The starting design is an 89-residue minibinder that lays two helices against a mostly helical stretch of a mobilization protein from Nonlabens.

Target: MKSNASRKAVGKTEWIKIRVTSLQKRRYNLMAEKMGYNLSEYIRLLLESKPIPIRKTSEENEFIRSLFLESNRWQSVANMFKKSDPRLSSEVRELVQEFRHKIREYSQNDCKS

Starting design: DEEEEEEEIEEQKKEFIRLLEEYLDIARKKRKRAKKRLRKMKKELEEAEEEDEELEEQIRKLKKTLKLNKEMIKIAEKFLKKVEEKLEE

Predicted structure:
Amino acid sequence: MKSNASRKAVGKTEWIKIRVTSLQKRRYNLMAEKMGYNLSEYIRLLLESKPIPIRKTSEENEFIRSLFLESNRWQSVANMFKKSDPRLSSEVRELVQEFRHKIREYSQNDCKS
Amino acid sequence: DEEEEEEEIEEQKKEFIRLLEEYLDIARKKRKRAKKRLRKMKKELEEAEEEDEELEEQIRKLKKTLKLNKEMIKIAEKFLKKVEEKLEE
């Protein structure tokens, strides 16, 4: 059984390699420089300091995007009859808020806030 | 002129109903596809003789998406009924 090997960190002895576009590399370097770090320090600080949301599948992403787009459409329509039927316009806005709330709950980024 | 304004307002409300119906049609089709895909993935997991953690995770994520889709459809259906009732008044 090889399950009990210790994996304690002992300094920066390993490499992580990623490919980025030239534009991305320039942006990251400029941001690091602006904050007074070299690129490696900047990247490590970002990795340690930001929670990374669980990646959604492309189908999941398209579904979530479609819900958001539809809620935006409904909001626009509610604005169109705000004067003529303010009660219905208000109800549509509540629908939009309910949709957006469910999307946030599904994303779990804010479920405990 | 008041008659013309009321007809335009009513047409705007009918247009909103069409938007809700369009959303529901698309969402129901997505629900059907998701259920079919989920069924296939569950069968694939059962036929696997070894544990497949990646497939299990994909099934779990699809279940969550399907649940959200079902909830959104119910919300939109209730609201569509409400709007249709007000238009008939």
């Amino acid at each position: 059984m090889k399950s009990n090997a210790s994996r304690k960190a002992v300094g920066k002895t390993e490499w992580i390699k990623i490919r980025v576009t030239s534009l991305q590399k320039r942006r990251y370097n400029l941001m690091a420089e602006k904050m007074g770090y070299n690129l490696s320090e900047y990247i490590r600080l970002l990795l340690e300091s930001k929670p990374i949301p669980i990646r959604k599948t492309s189908e999941e992403n398209e579904f979530i995007r479609s819900l958001f787009l539809e809620s935006n459409r409904w909001q626009s329509v509610a604005n169109m009859f705000k004067k003529s039927d303010p009660r219905l316009s208000s109800e549509v806005r509540e629908l939009v808020q309910e949709f957006r709330h469910k999307i946030r709950e599904y994303s779990q980024n804010d479920c405990k806030s | 002129d008041e008659e013309e304004e009321e007809e335009e307002i009513e047409e705007q409300k009918k247009e909103f109903i069409r938007l809700l119906e369009e959303y529901l049609d698309i969402a129901r089709k997505k629900r059907k596809r998701a259920k079919k895909r989920l069924r296939k993935m569950k069968k694939e997991l059962e036929e696997a003789e070894e544990e497949d953690e990646e497939l299990e995770e994909q099934i779990r994520k699809l279940k969550k998406t399907l649940k959200l889709n079902k909830e959104m459809i119910k919300i939109a259906e209730k609201f569509l009924k409400k709007v249709e009732e007000k238009l008939e008044e």

The binder's first helix sets F16, L20 and Y23 against the target's W74. Its second runs L68, M72, I75 and F79 along the target from F63 and Y106 to L95, with salt bridges around the edges. Every structure and change in binding described here is computed, not measured. Each step is compared with the working design, the best one so far, and swaps always refer to binder residues.

What does M72→F do in the second helix? It is predicted to bind more weakly. Methionine fits among the target's L67, F99, K102 and I103, while the variant has no reliable modelled position. A rigid ring may not suit a space that a flexible chain can thread.

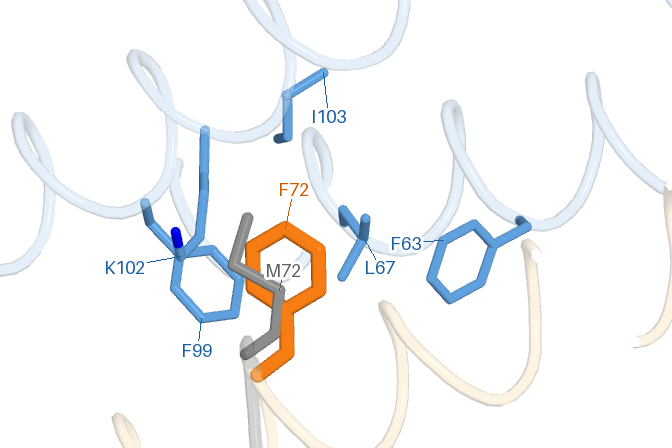
M72→F near the target's L67, F99 and I103, with the old side chain gray, the new one orange and target residues blue. Here and below, any dashes link polar atoms that lie close in one sampled model; the discussion ignores those that don't recur across predictions.

How does L20→W fare in the first helix? The result is a large predicted loss. Leucine rests against the target's W74, and with tryptophan the complex becomes uncertain. There is probably too little room for a second double ring.

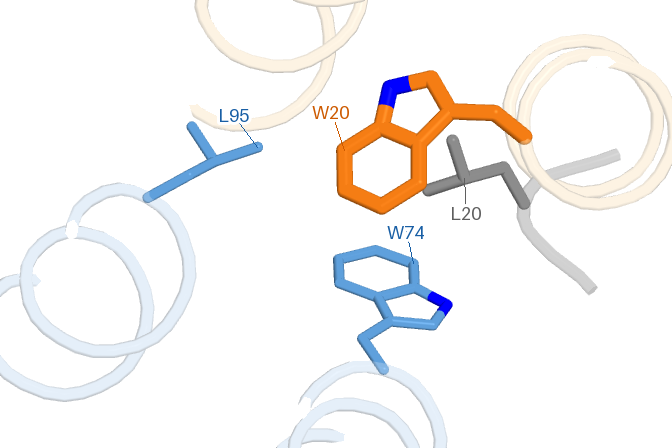
L20→W beside the target's W74 and L95.

What about E22→W? Predicted binding falls sharply. Glutamate forms a salt bridge with the target's R73, a charge pairing that tryptophan cannot make. With no dependable placement for the variant, lost charge and added bulk are both plausible causes.

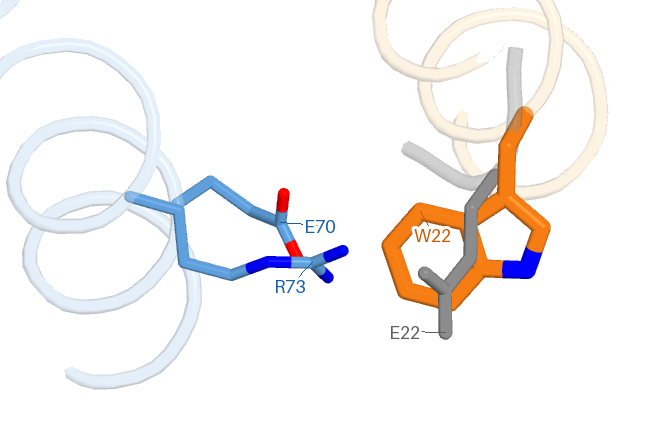
E22→W with the target's E70 and R73.

What happens with L68→S? This variant is expected to bind more weakly, and how it sits is unclear. Leucine touches the target's F63, L67, K102 and Y106, a largely greasy patch that small, polar serine probably covers poorly.

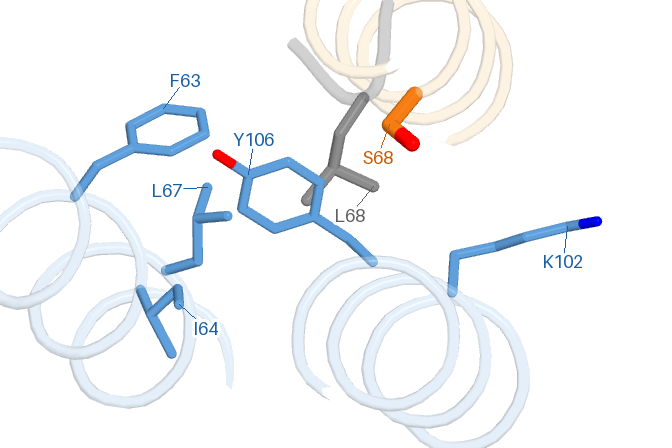
L68→S among the target's F63, L67, K102 and Y106.

And I75→T, further along that helix? It brings a predicted loss. Isoleucine lies against the target's E98 and F99. Threonine keeps the branched shape but is smaller and carries a hydroxyl, likely a poorer neighbor for the F99 ring, though the variant's placement is unresolved.

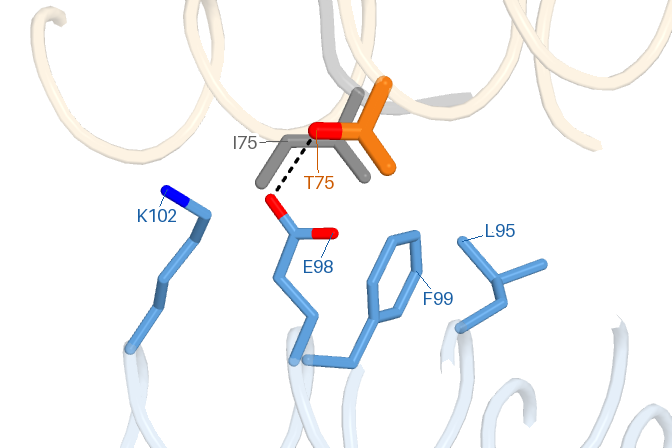
I75→T near the target's L95, E98, F99 and K102.

What does L68→V change? Predicted binding stays about level. Valine keeps the target's F63 and Y106 but gives up L67 and K102. Elsewhere, the binder's Y23 loses L67, its N69 loses F63 and its K61 gains E60. A nonpolar branch that reaches the two rings seems sufficient, but the working design keeps leucine.

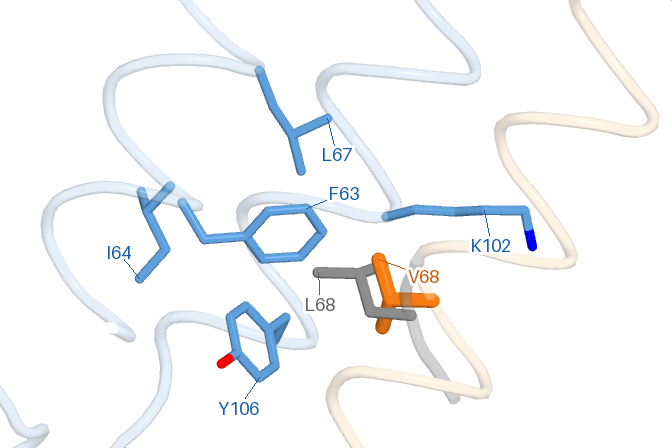
L68→V with the target's F63, L67, K102 and Y106.

How does K86→V play out near the binder's end? There is essentially no predicted change. Lysine's salt bridge with the target's E91 disappears, and valine finds no lasting partner, suggesting that this bridge contributes little. Lysine stays.

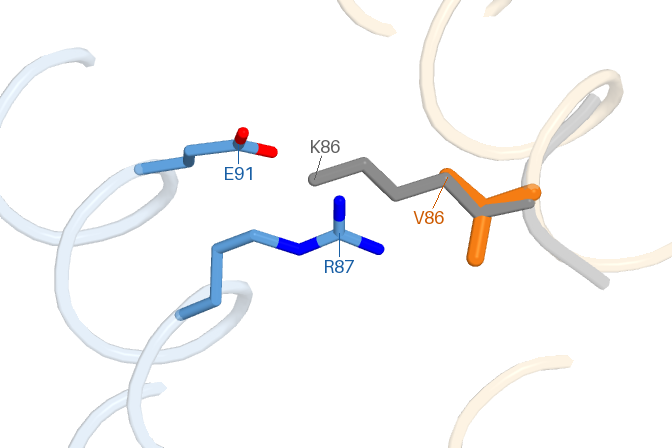
K86→V beside the target's R87 and E91.

What comes of T65→L? The model predicts weaker binding and cannot place the binder with confidence. Threonine touches the target's F63 and hydrogen-bonds to Y106. Leucine lacks the hydroxyl for that bond and may also crowd the rings.

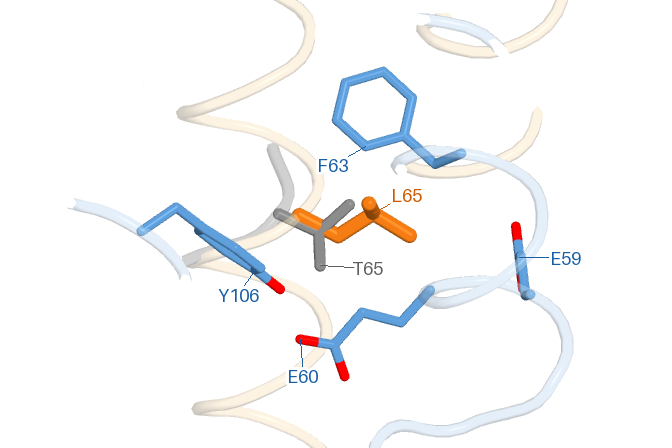
T65→L, laid onto the earlier design's pose, with the target's F63 and Y106.

What if two swaps come together, as R37→H/T65→L? The pair gives a large predicted loss and no trustworthy arrangement. Besides threonine's hydrogen bond, it removes arginine's salt bridge with the target's E59. The drop exceeds that of T65→L alone, suggesting that shorter, mostly neutral histidine adds a cost.

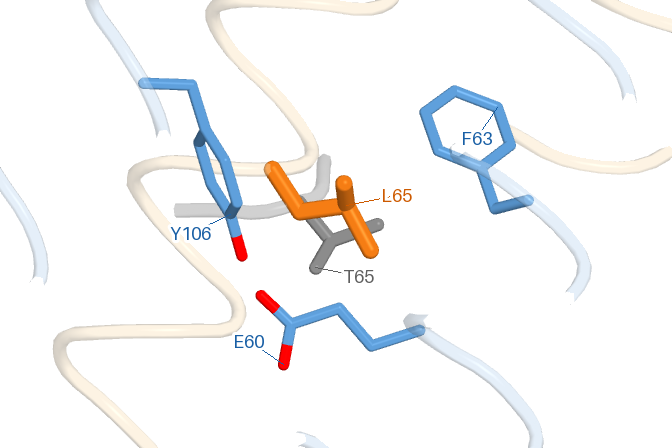
T65→L in the double swap, near the target's E60, F63 and Y106.

Where does L68→G lead? It is predicted to bind much more weakly, with no settled position on the target. Glycine leaves nothing to meet the target's F63 and Y106, and it tends to loosen helices. That fits the pattern here: valine serves, serine falls short and glycine falls furthest.

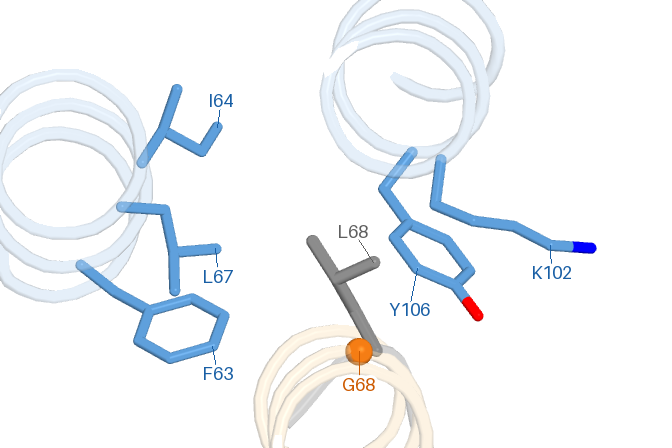
L68→G amid the target's F63, L67, K102 and Y106.

What is the effect of K30→S in the first helix? Predicted binding drops steeply, and the pose becomes doubtful. Lysine only grazes the target's F63 and S66, so its contacts do not explain a loss this large. Serine's weaker preference for helices may play a part.

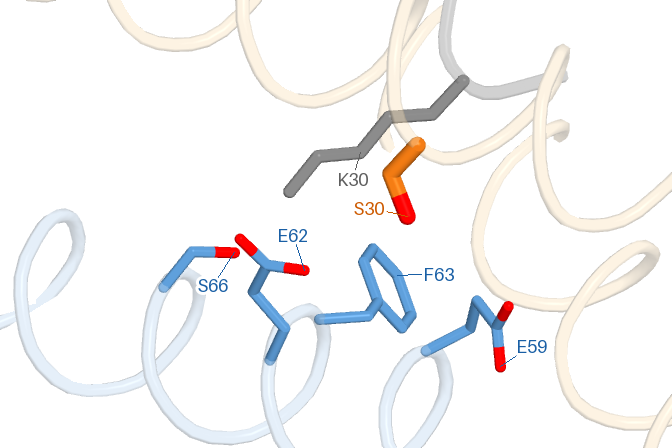
K30→S near the target's E59, E62, F63 and S66.

How about R37→L? This is a predicted loss, again without a firm placement. Leucine cannot replace arginine's salt bridge with the target's E59. Together with the histidine result, this suggests that the position benefits from a long, positive side chain.

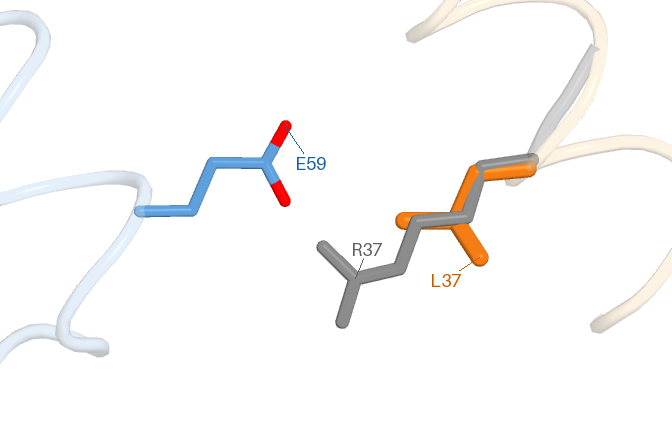
R37→L, laid onto the earlier design's pose, with the target's E59.

What does L19→I do? The prediction hardly moves. Both side chains merely brush the target's E70, R73 and V77. Isoleucine also skims W74, which the binder's A76 now touches too. This marginal position seems to accept either shape, and leucine remains.

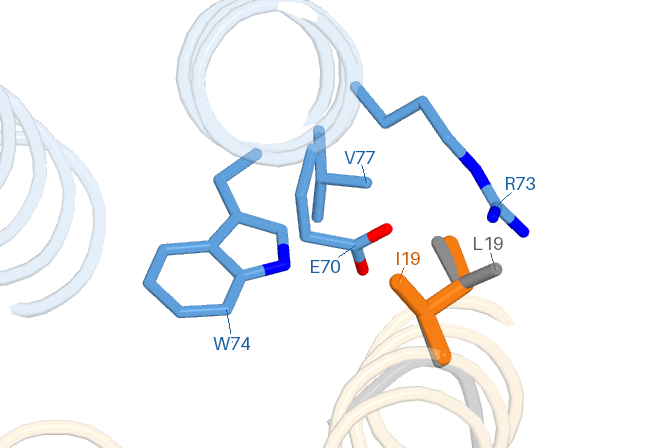
L19→I with the target's E70, R73, W74 and V77.

What follows from K61→R in the second helix? The variant is predicted to bind more tightly and becomes the working design. Lysine hydrogen-bonds to the backbone of the target's R55, whereas arginine forms a salt bridge with E60. Its broad, charged tip probably suits that carboxylate well. The binder's I75 also gains the target's K102, while its F16 loses V77.

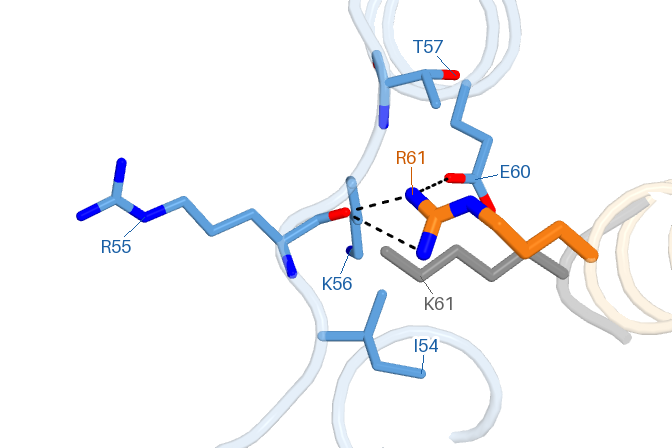
K61→R beside the target's R55, K56 and E60.

How does K13→M/K82→R turn out? The outcome is a large predicted loss. In the working design, K13 touches the target's F81, D85 and L88 and forms a salt bridge with D85; methionine keeps only F81. R82 turns a faint contact with the target's E91 into a salt bridge, while the binder's K86 switches from E91 to D85. In the core, M72 loses the target's I103 and I75 loses K102, though F16 regains V77. Neither swap can be blamed alone.

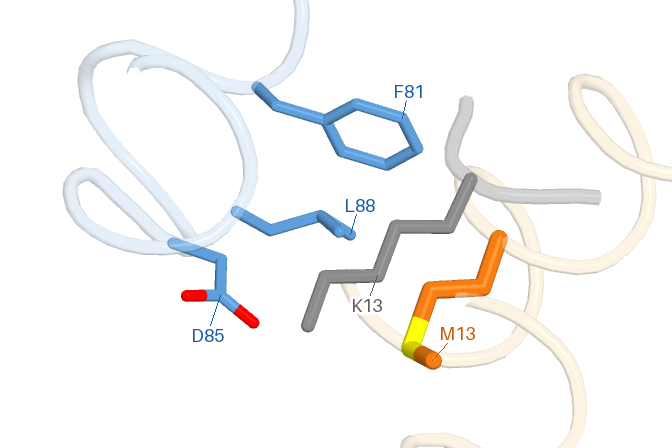
K13→M with the target's F81, D85 and L88.

And Q12→N/K86→E? Together they give a predicted gain, and both enter the working design. The shorter amide at 12 trades the target's M80 for F81. Glutamate at 86 pairs with the target's R87, despite lying near the like-charged E91. The binder's F16 gains V77 and L95 and its K82 meets E91, while I9 loses S84 and K13 loses D85. The binder may be settling into a better fit, but the credit cannot be divided between the swaps.

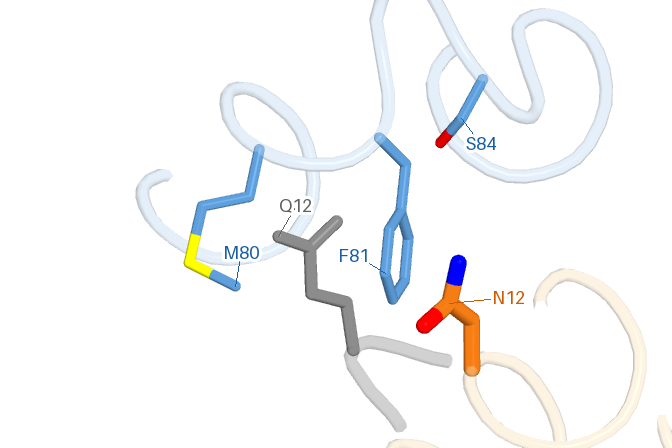
Q12→N near the target's M80, F81 and S84.

What does Y23→F do in the middle of the interface? Binding is predicted to weaken. Both rings touch the target's L67, E70, W74 and F99, and the binder's K30 even gains a contact with F63. The only chemical difference is tyrosine's hydroxyl, but the contacts do not show why it matters.

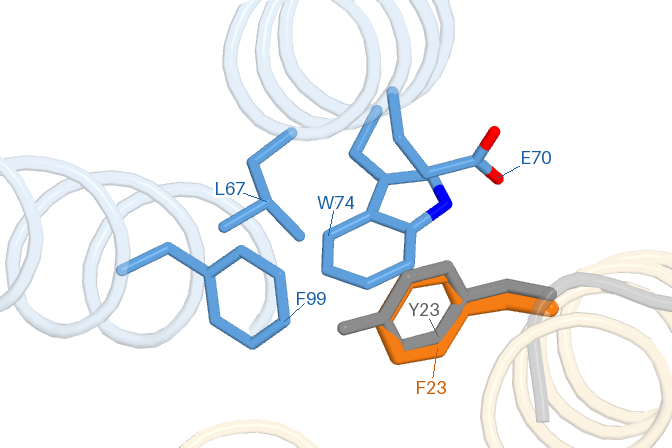
Y23→F among the target's L67, E70, W74 and F99.

What about I9→Q, early in the first helix? It is predicted to bind more tightly and joins the working design. Isoleucine touches the target's D85. Glutamine keeps that contact and adds a hydrogen bond to the backbone of S84, so an amide appears to suit this polar edge better than a hydrocarbon.

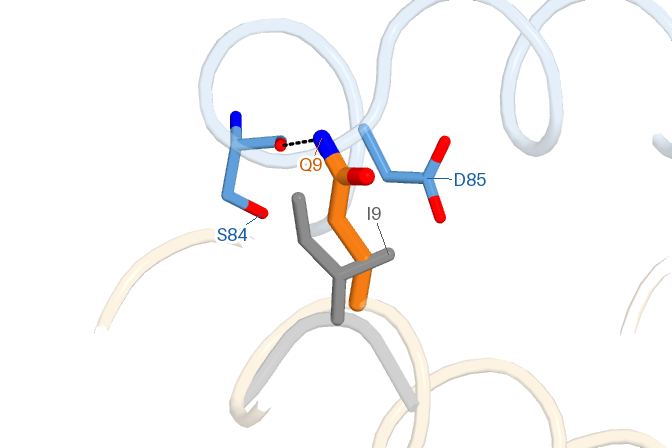
I9→Q with the target's S84 and D85.

The best design overall carries I9→Q/Q12→N/K61→R/K86→E. It is predicted to bind much more tightly than the start, with a confidently modelled interface.

Final design: DEEEEEEEQEENKKEFIRLLEEYLDIARKKRKRAKKRLRKMKKELEEAEEEDEELEEQIRRLKKTLKLNKEMIKIAEKFLKKVEEELEE

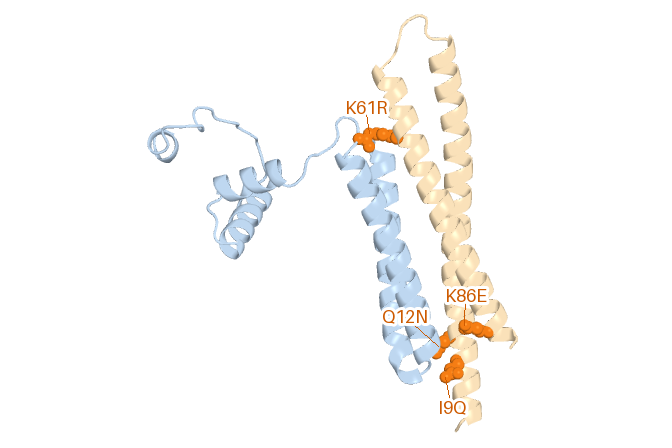
The final complex, with the target pale blue, the binder pale orange and side chains that differ from the start as orange spheres.

The predictions favor keeping a closely fitted, mostly nonpolar core. On the binder's first helix, that means leucine at 20 against the target's W74 and tyrosine at 23 between L67, E70, W74 and F99. On the second, it means leucine or valine at 68 against F63 and Y106, flexible methionine at 72 and isoleucine at 75 beside F99, with small threonine at 65. The binder's F16 and F79 extend this core over the target's V92 and L95, although neither was varied.

Around the rim, the predictions favor polar side chains matched to their neighbors. In the final model, the binder's R61 reaches the target's E60 and D110, E22 pairs with R73, K30 hydrogen-bonds to S66, and Q9 and N12 both hydrogen-bond to S84. E86 pairs with the target's R87, though it was only tested alongside N12. Arginine is also preferred at 37, even though its starting bridge to E59 is not evident in the final model.

The swaps to avoid, by these predictions, are big rings at 20, 22 or 72, small polar residues at 68 or 75, glycine at 68, leucine at 65, phenylalanine at 23, the K13→M/K82→R pair, and short, uncharged replacements for K30 or R37.